Researcher: The target is an HTH HARE-type domain-containing protein from Herbaspirillum huttiense.

Target sequence: MNDFYVHGHTVPAELQLALIAKMQQGPFKAATIQAEACRLGIPEFSDSREPLAMRAADRIIQRERKAGNIELRRPFWVWVRK

Starting minibinder: MLKDLKNVKEAPNFDLDPDIQKQYIEAIEYMLRNGKKLKDFSLSQLWFAVWIYKKYPKKVSKIFKELVKEIEKAIEEEEQ

Modeller: All structures and binding effects here are computed, not measured.

Researcher: The first candidate mutates the binder by Leu16Lys/Ile20Phe/Gln23Phe/Ser44Asn. What happens?

Modeller: It is expected to reduce affinity sharply, and the complex cannot be modelled reliably. In the starting design, our reference, Ile20 nestles against target Ala30, Asp58, Ile61 and Trp77, while Gln23 hydrogen-bonds to Trp77 and the target backbone. Phenylalanine might crowd the first site and cannot supply those bonds at the second, but no mutation is tested alone.

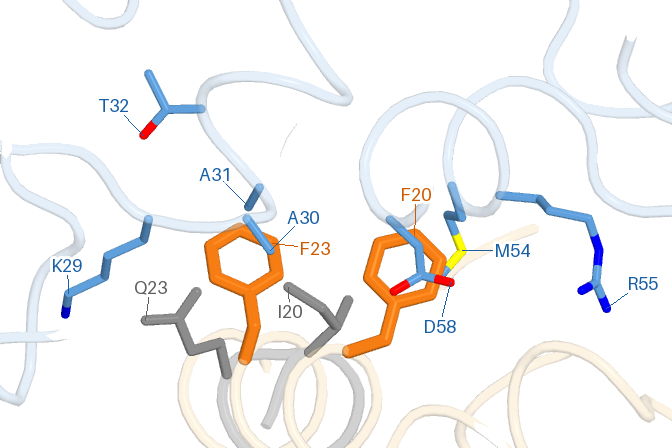
Gln23Phe/Ile20Phe overlaid on the reference pose near target Lys29, Ala30 and Asp58, with old side chains gray, new ones orange and target residues blue. Here and below, any dashes link polar atoms that lie close in one sampled model; a bond that most other predictions lack is treated as absent in the text.

Researcher: What about Leu16Arg/Asp19Leu/Ser44Arg/Phe48Met?

Modeller: This set is predicted to be very harmful and gives no dependable binding mode. It removes Asp19's salt bridges to target Arg65 and Arg74 and puts a positive charge where Leu16 meets target Arg55. Their separate effects are unknown.

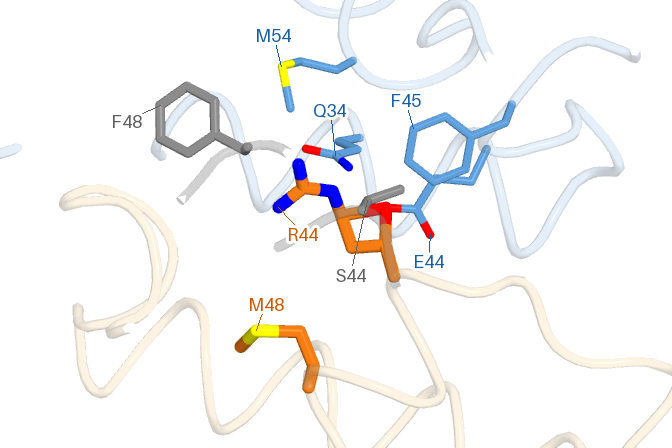
Ser44Arg/Phe48Met with target Gln34, Glu44, Phe45 and Met54.

Researcher: And Ile20Leu, in the binder's second helix?

Modeller: It is expected to reduce affinity. Leucine touches the same target residues, so the contacts don't explain the drop. Isoleucine's branching may simply fit better.

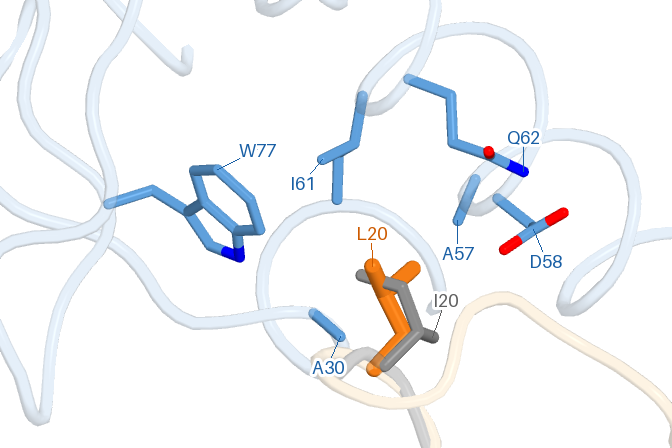
Ile20Leu among target Ala30, Asp58, Ile61 and Trp77.

Researcher: How does Asp17Lys fare, in the loop before that helix?

Modeller: A large reduction in affinity is expected. Lysine keeps the backbone hydrogen bond to target Asp58 and the contact with Gln62, but binder Asp19 loses its salt bridges and its contact with target Leu72. A positive charge probably sits badly near target Arg65.

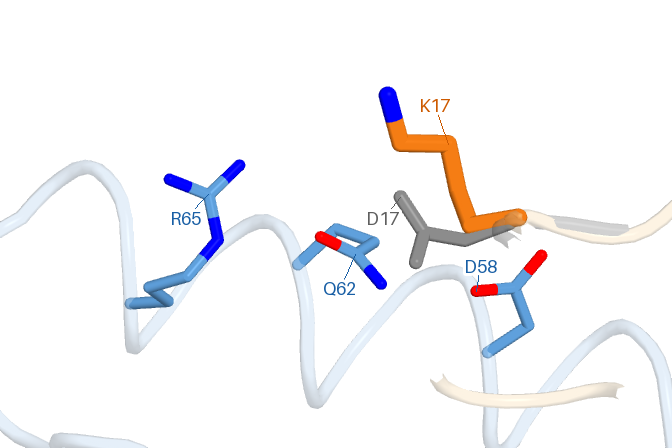
Asp17Lys beside target Asp58, Gln62 and Arg65.

Researcher: Next door, Leu16Glu?

Modeller: That is predicted to be very harmful. Leucine lies against target Arg55 and Asp58, whereas glutamate only grazes Gln62, perhaps repelled by Asp58. Binder Trp47 gains contacts, but Asp17 loses its backbone bond and Ile20 leaves target Ala30.

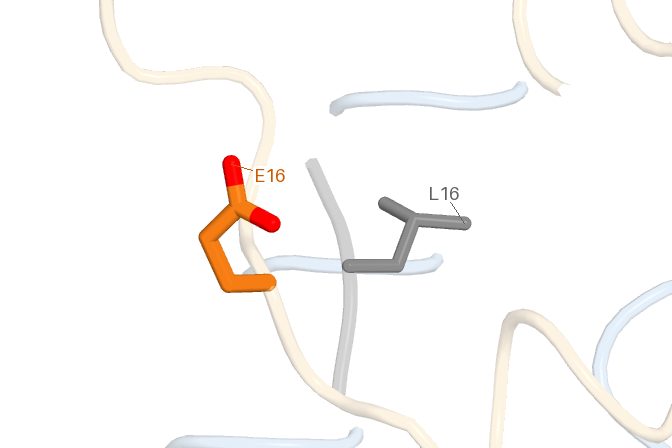
Leu16Glu, with the old binder overlaid on the new pose.

Researcher: And the uncharged Leu16Asn?

Modeller: Affinity is expected to fall steeply, and the binder's placement becomes uncertain. Charge alone therefore seems insufficient to explain this position, which may need a sizeable nonpolar surface.

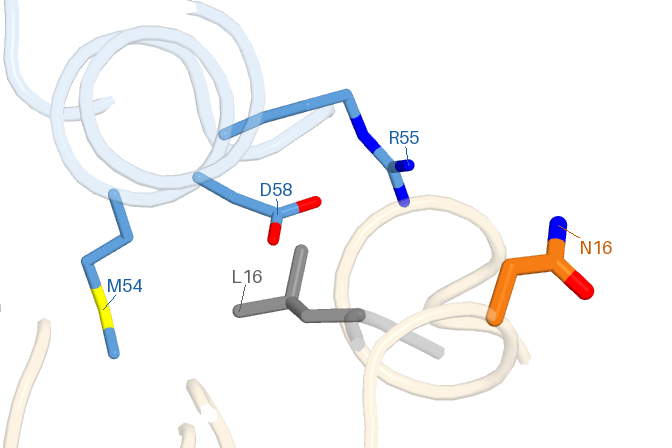
Leu16Asn overlaid on the reference pose by target Met54, Arg55 and Asp58.

Researcher: What does Ile20Lys do?

Modeller: It is predicted to be severely harmful, with no trustworthy complex. Target Asp58 offers an opposite charge, but burying lysine against target Ala30, Ile61 and Trp77 is probably too costly.

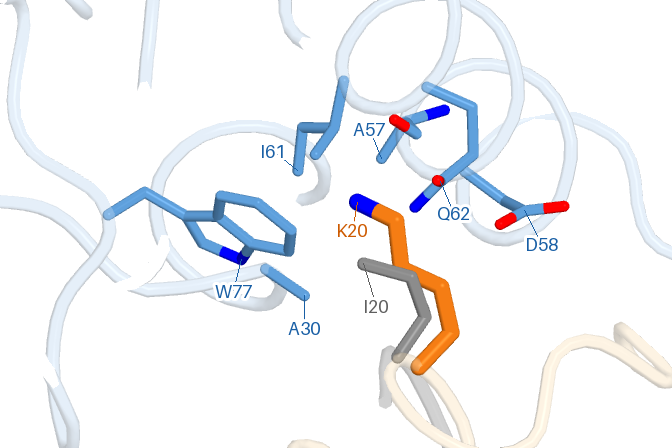
Ile20Lys overlaid on the reference pose among target Ala30, Asp58, Ile61 and Trp77.

Researcher: Take Asn13Leu/Asp15Asn/Ile20Ala/Ser42Asp.

Modeller: Together they are expected to reduce affinity greatly, leaving the pose unresolved. Binder Asp15 and Ser42 hardly reach the target, and Asn13 bonds to target Arg55 through backbone. Alanine underfilling Ile20's site is a plausible cause, though not isolated.

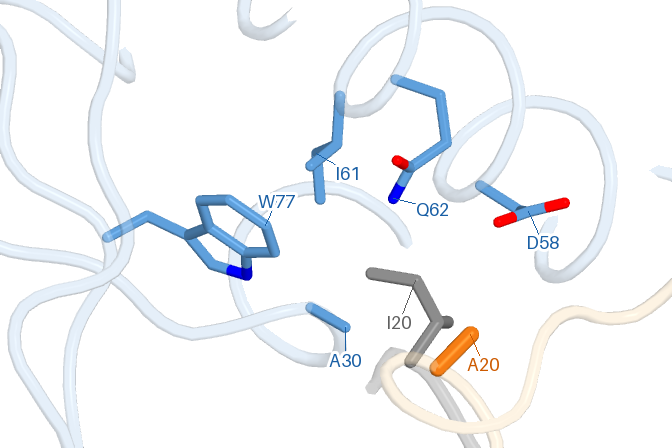
Ile20Ala overlaid on the reference pose near target Ala30, Ile61 and Trp77.

Researcher: What about Leu16Gly?

Modeller: The prediction is very harmful, without a settled binding mode. Glycine removes the side chain covering target Arg55 and Asp58 and may also loosen the loop.

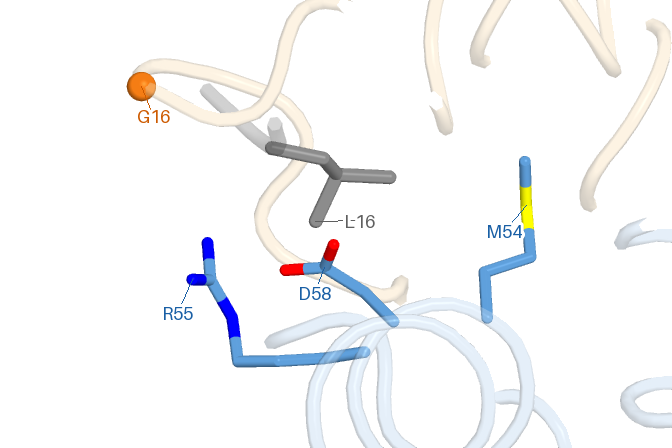
Leu16Gly overlaid on the reference pose by target Met54, Arg55 and Asp58.

Researcher: And Asp19Ser, in the second helix?

Modeller: It is predicted to be harmless, with no real gain, so the reference stays. Serine gives up the salt bridges and the contact with target Leu72, merely brushing Gln62 and Trp77. Those bridges apparently contribute little, so their loss alone is unlikely to explain Asp17Lys.

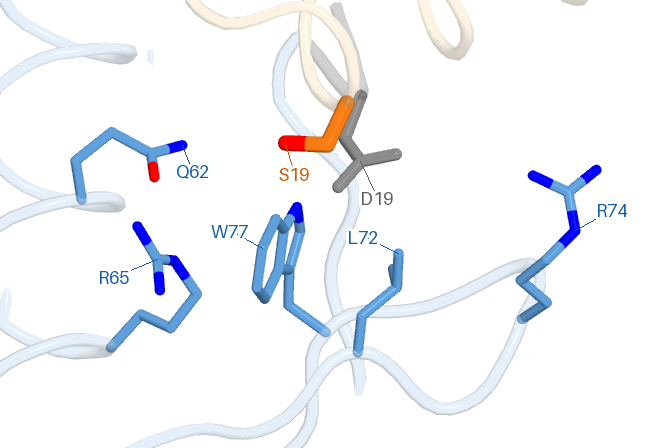
Asp19Ser with target Gln62, Arg65, Leu72, Arg74 and Trp77.

Researcher: Back in the loop, Phe14Val?

Modeller: This is expected to enhance affinity and becomes the reference. Phenylalanine's contacts with target Phe45, Pro51 and Met54 give way to a backbone hydrogen bond with Arg55. Binder Tyr24 and Ser44 gain hydrogen bonds to target Gln34, and Asp19 reaches target Trp77, which Ile20 leaves. The smaller residue may let the binder settle differently.

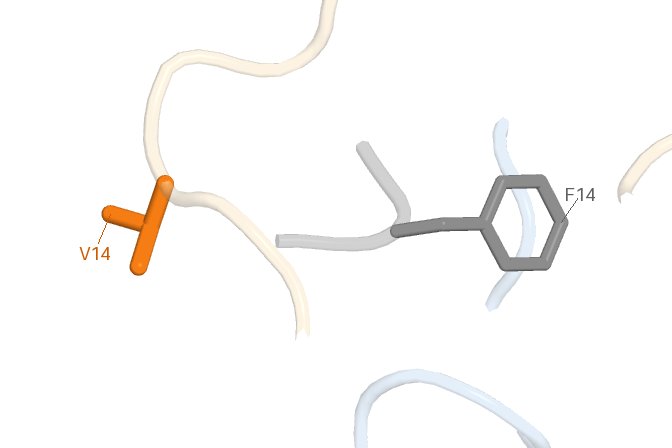
Phe14Val, with the old binder overlaid on the new pose.

Researcher: From there, Tyr24Phe in the second helix?

Modeller: It is predicted to be strongly harmful. The ring still rests on target Ala30, Ala31 and Met54, but without the hydroxyl it cannot hydrogen-bond to Gln34, suggesting that this bond matters. Binder Asp19 also loses touch with target Trp77.

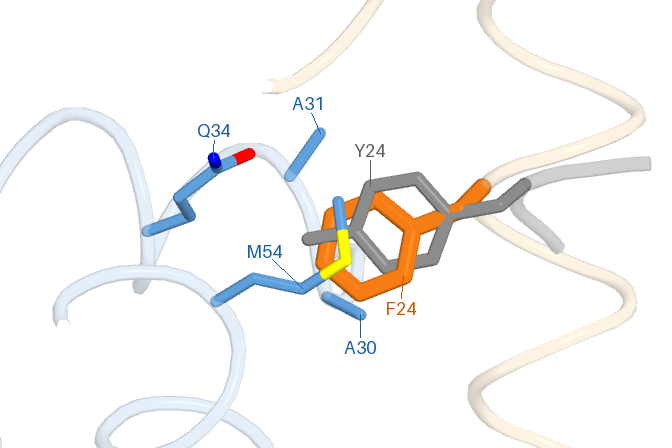
Tyr24Phe against target Ala30, Ala31, Gln34 and Met54.

Researcher: How about Asn7Ala/Pro12Val/Asp15Asn/Asp19Tyr?

Modeller: A marked reduction in affinity is expected. Val12 and Asn15 gain backbone bonds to target Arg49 and Arg55 respectively, but Tyr19 forms no salt bridges and Leu16 loses a contact with target Met54. Since serine is tolerated at 19, the missing bridges are probably not the whole explanation.

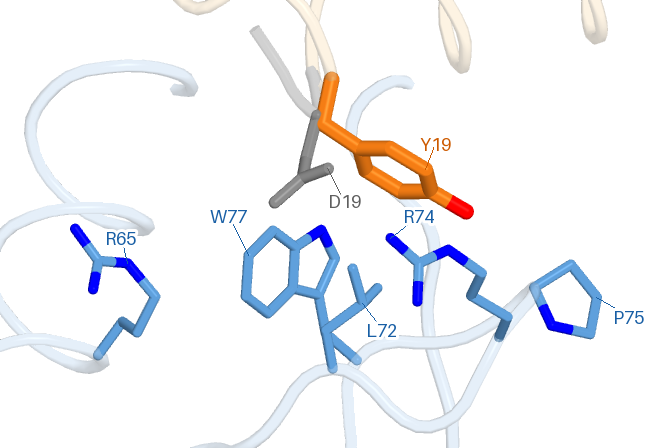
Asp19Tyr near target Arg65, Leu72, Arg74 and Trp77.

Researcher: And Pro12Asp/Asp17Glu/Asp19Gln/Gln23Glu?

Modeller: That combination is predicted to be harmful. Asp17 and Asp19 both pair with target Arg65 in this reference, and neither replacement does. Glu23 still bonds to the target backbone, but no longer to Pro75 or Trp77. Unlike glutamine, its charged side chain cannot donate a hydrogen bond. Any of these losses could contribute.

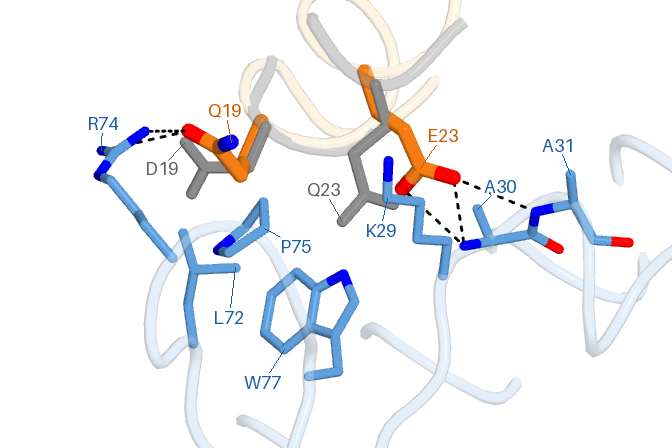
Gln23Glu/Asp19Gln with target Ala30, Arg74, Pro75 and Trp77.

Researcher: What of Pro12Ile/Val14Leu/Asp15Glu/Leu16His, all in the loop?

Modeller: They are expected to reduce affinity drastically, and no credible pose emerges. The set replaces Val14 and puts a more polar ring where Leu16 meets target Met54 and Asp58. I cannot separate those effects.

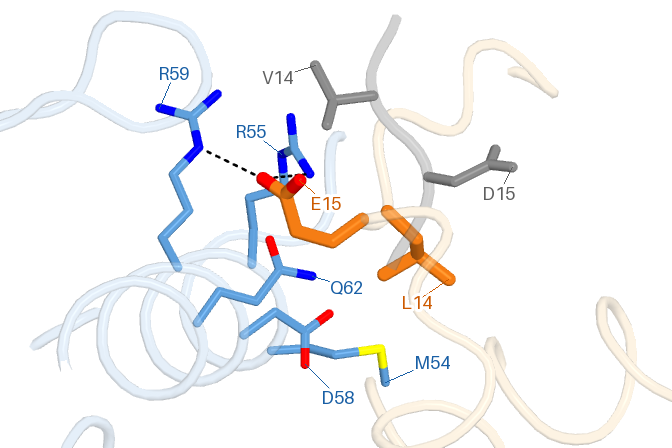
Asp15Glu/Val14Leu near target Met54, Arg55 and Asp58.

Researcher: Consider Leu16Tyr/Ala27Asp/Leu43Lys/Ser44Thr.

Modeller: This candidate is predicted to be helpful and becomes the reference. Tyr16 spans target Met54, Arg55 and Asp58, plausibly supplying the broad surface this site favors. In the second helix, Asp27 forms a salt bridge with target Lys29, where alanine had no steady contact. In the third, Lys43 retains leucine's contact with target Phe45, while Thr44 hydrogen-bonds to target Glu44 and presses against Met54 and Gln34, though without serine's bond to the latter. The credit belongs to the set.

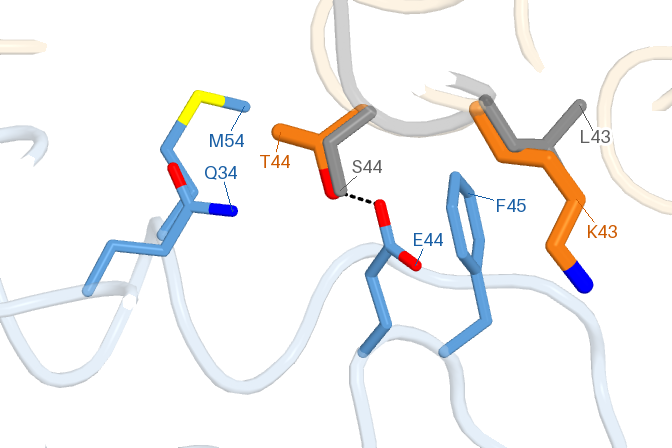
Ser44Thr/Leu43Lys with target Gln34, Glu44, Phe45 and Met54.

Researcher: What does Asp17Lys do in this background?

Modeller: Again it is expected to reduce affinity greatly, this time with no reliable pose. It replaces a salt-bridge partner of target Arg65 with a like charge, which probably repels it.

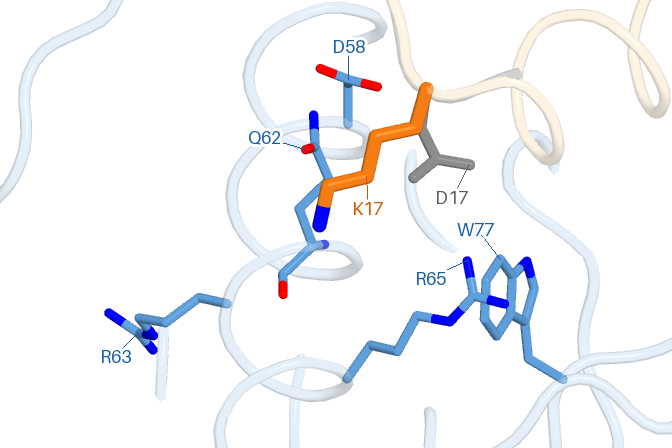
Asp17Lys overlaid on the reference pose near target Asp58, Gln62 and Arg65.

Researcher: And Asp15Ser/Asp19Glu/Thr44Ser/Trp47Tyr?

Modeller: These are predicted to be very harmful. Ser15 bonds to target Asp58 instead of Arg55, and Glu19 pairs with target Arg74 instead of Arg65. Ser44 loses target Gln34, Tyr47 loses target Met54, and binder Tyr16 leaves Met54 and Arg55. Thinner coverage around Met54 may be responsible, though no mutation is isolated.

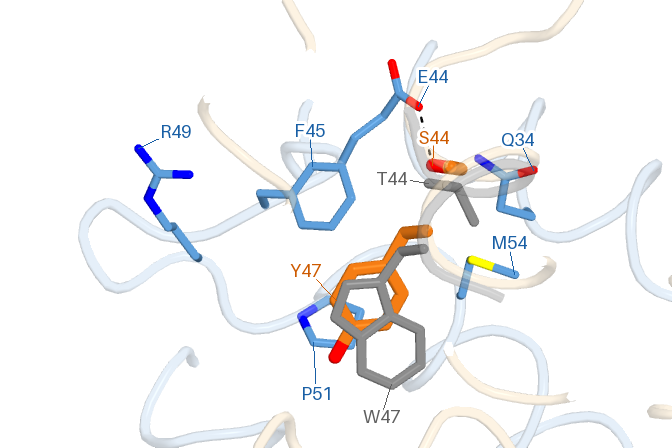
Thr44Ser/Trp47Tyr with target Gln34, Glu44, Phe45, Pro51 and Met54.

Researcher: Which design is best overall?

Modeller: The one carrying Phe14Val/Leu16Tyr/Ala27Asp/Leu43Lys/Ser44Thr. It is predicted to bind far better than the start, with a confidently modelled interface.

Final sequence: MLKDLKNVKEAPNVDYDPDIQKQYIEDIEYMLRNGKKLKDFSKTQLWFAVWIYKKYPKKVSKIFKELVKEIEKAIEEEEQ

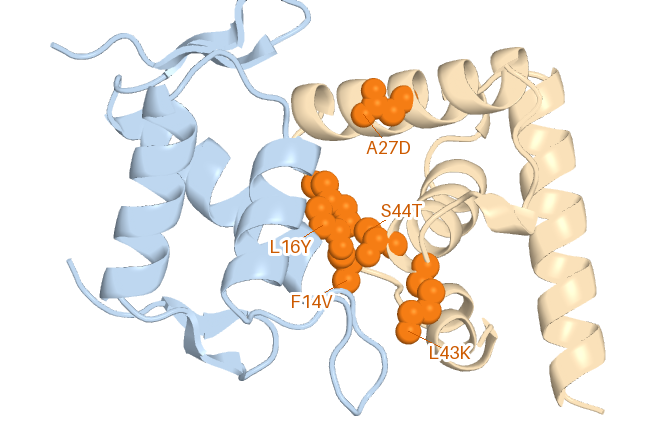
The final complex, with the target pale blue, the binder pale orange and mutated side chains as orange spheres.

Researcher: What does this target want from a binder?

Modeller: The predictions favor an interface built on binder positions 16, 17, 20 and 24. They favor leucine or tyrosine at 16 over target Arg55 and Asp58, aspartate at 17 near target Arg65, isoleucine at 20 against target Ala30 and Ile61, and tyrosine at 24 bonding to target Gln34. Valine is preferred to phenylalanine at 14, while 19 tolerates serine.

With support only from combined mutations, they also favor binder Gln23 for hydrogen bonding, Asp27 opposite target Lys29, and Thr44 and Trp47 around target Met54. They disfavor glycine or small polar and charged residues at 16, lysine at 17, lysine or even leucine at 20, and removing Tyr24's hydroxyl.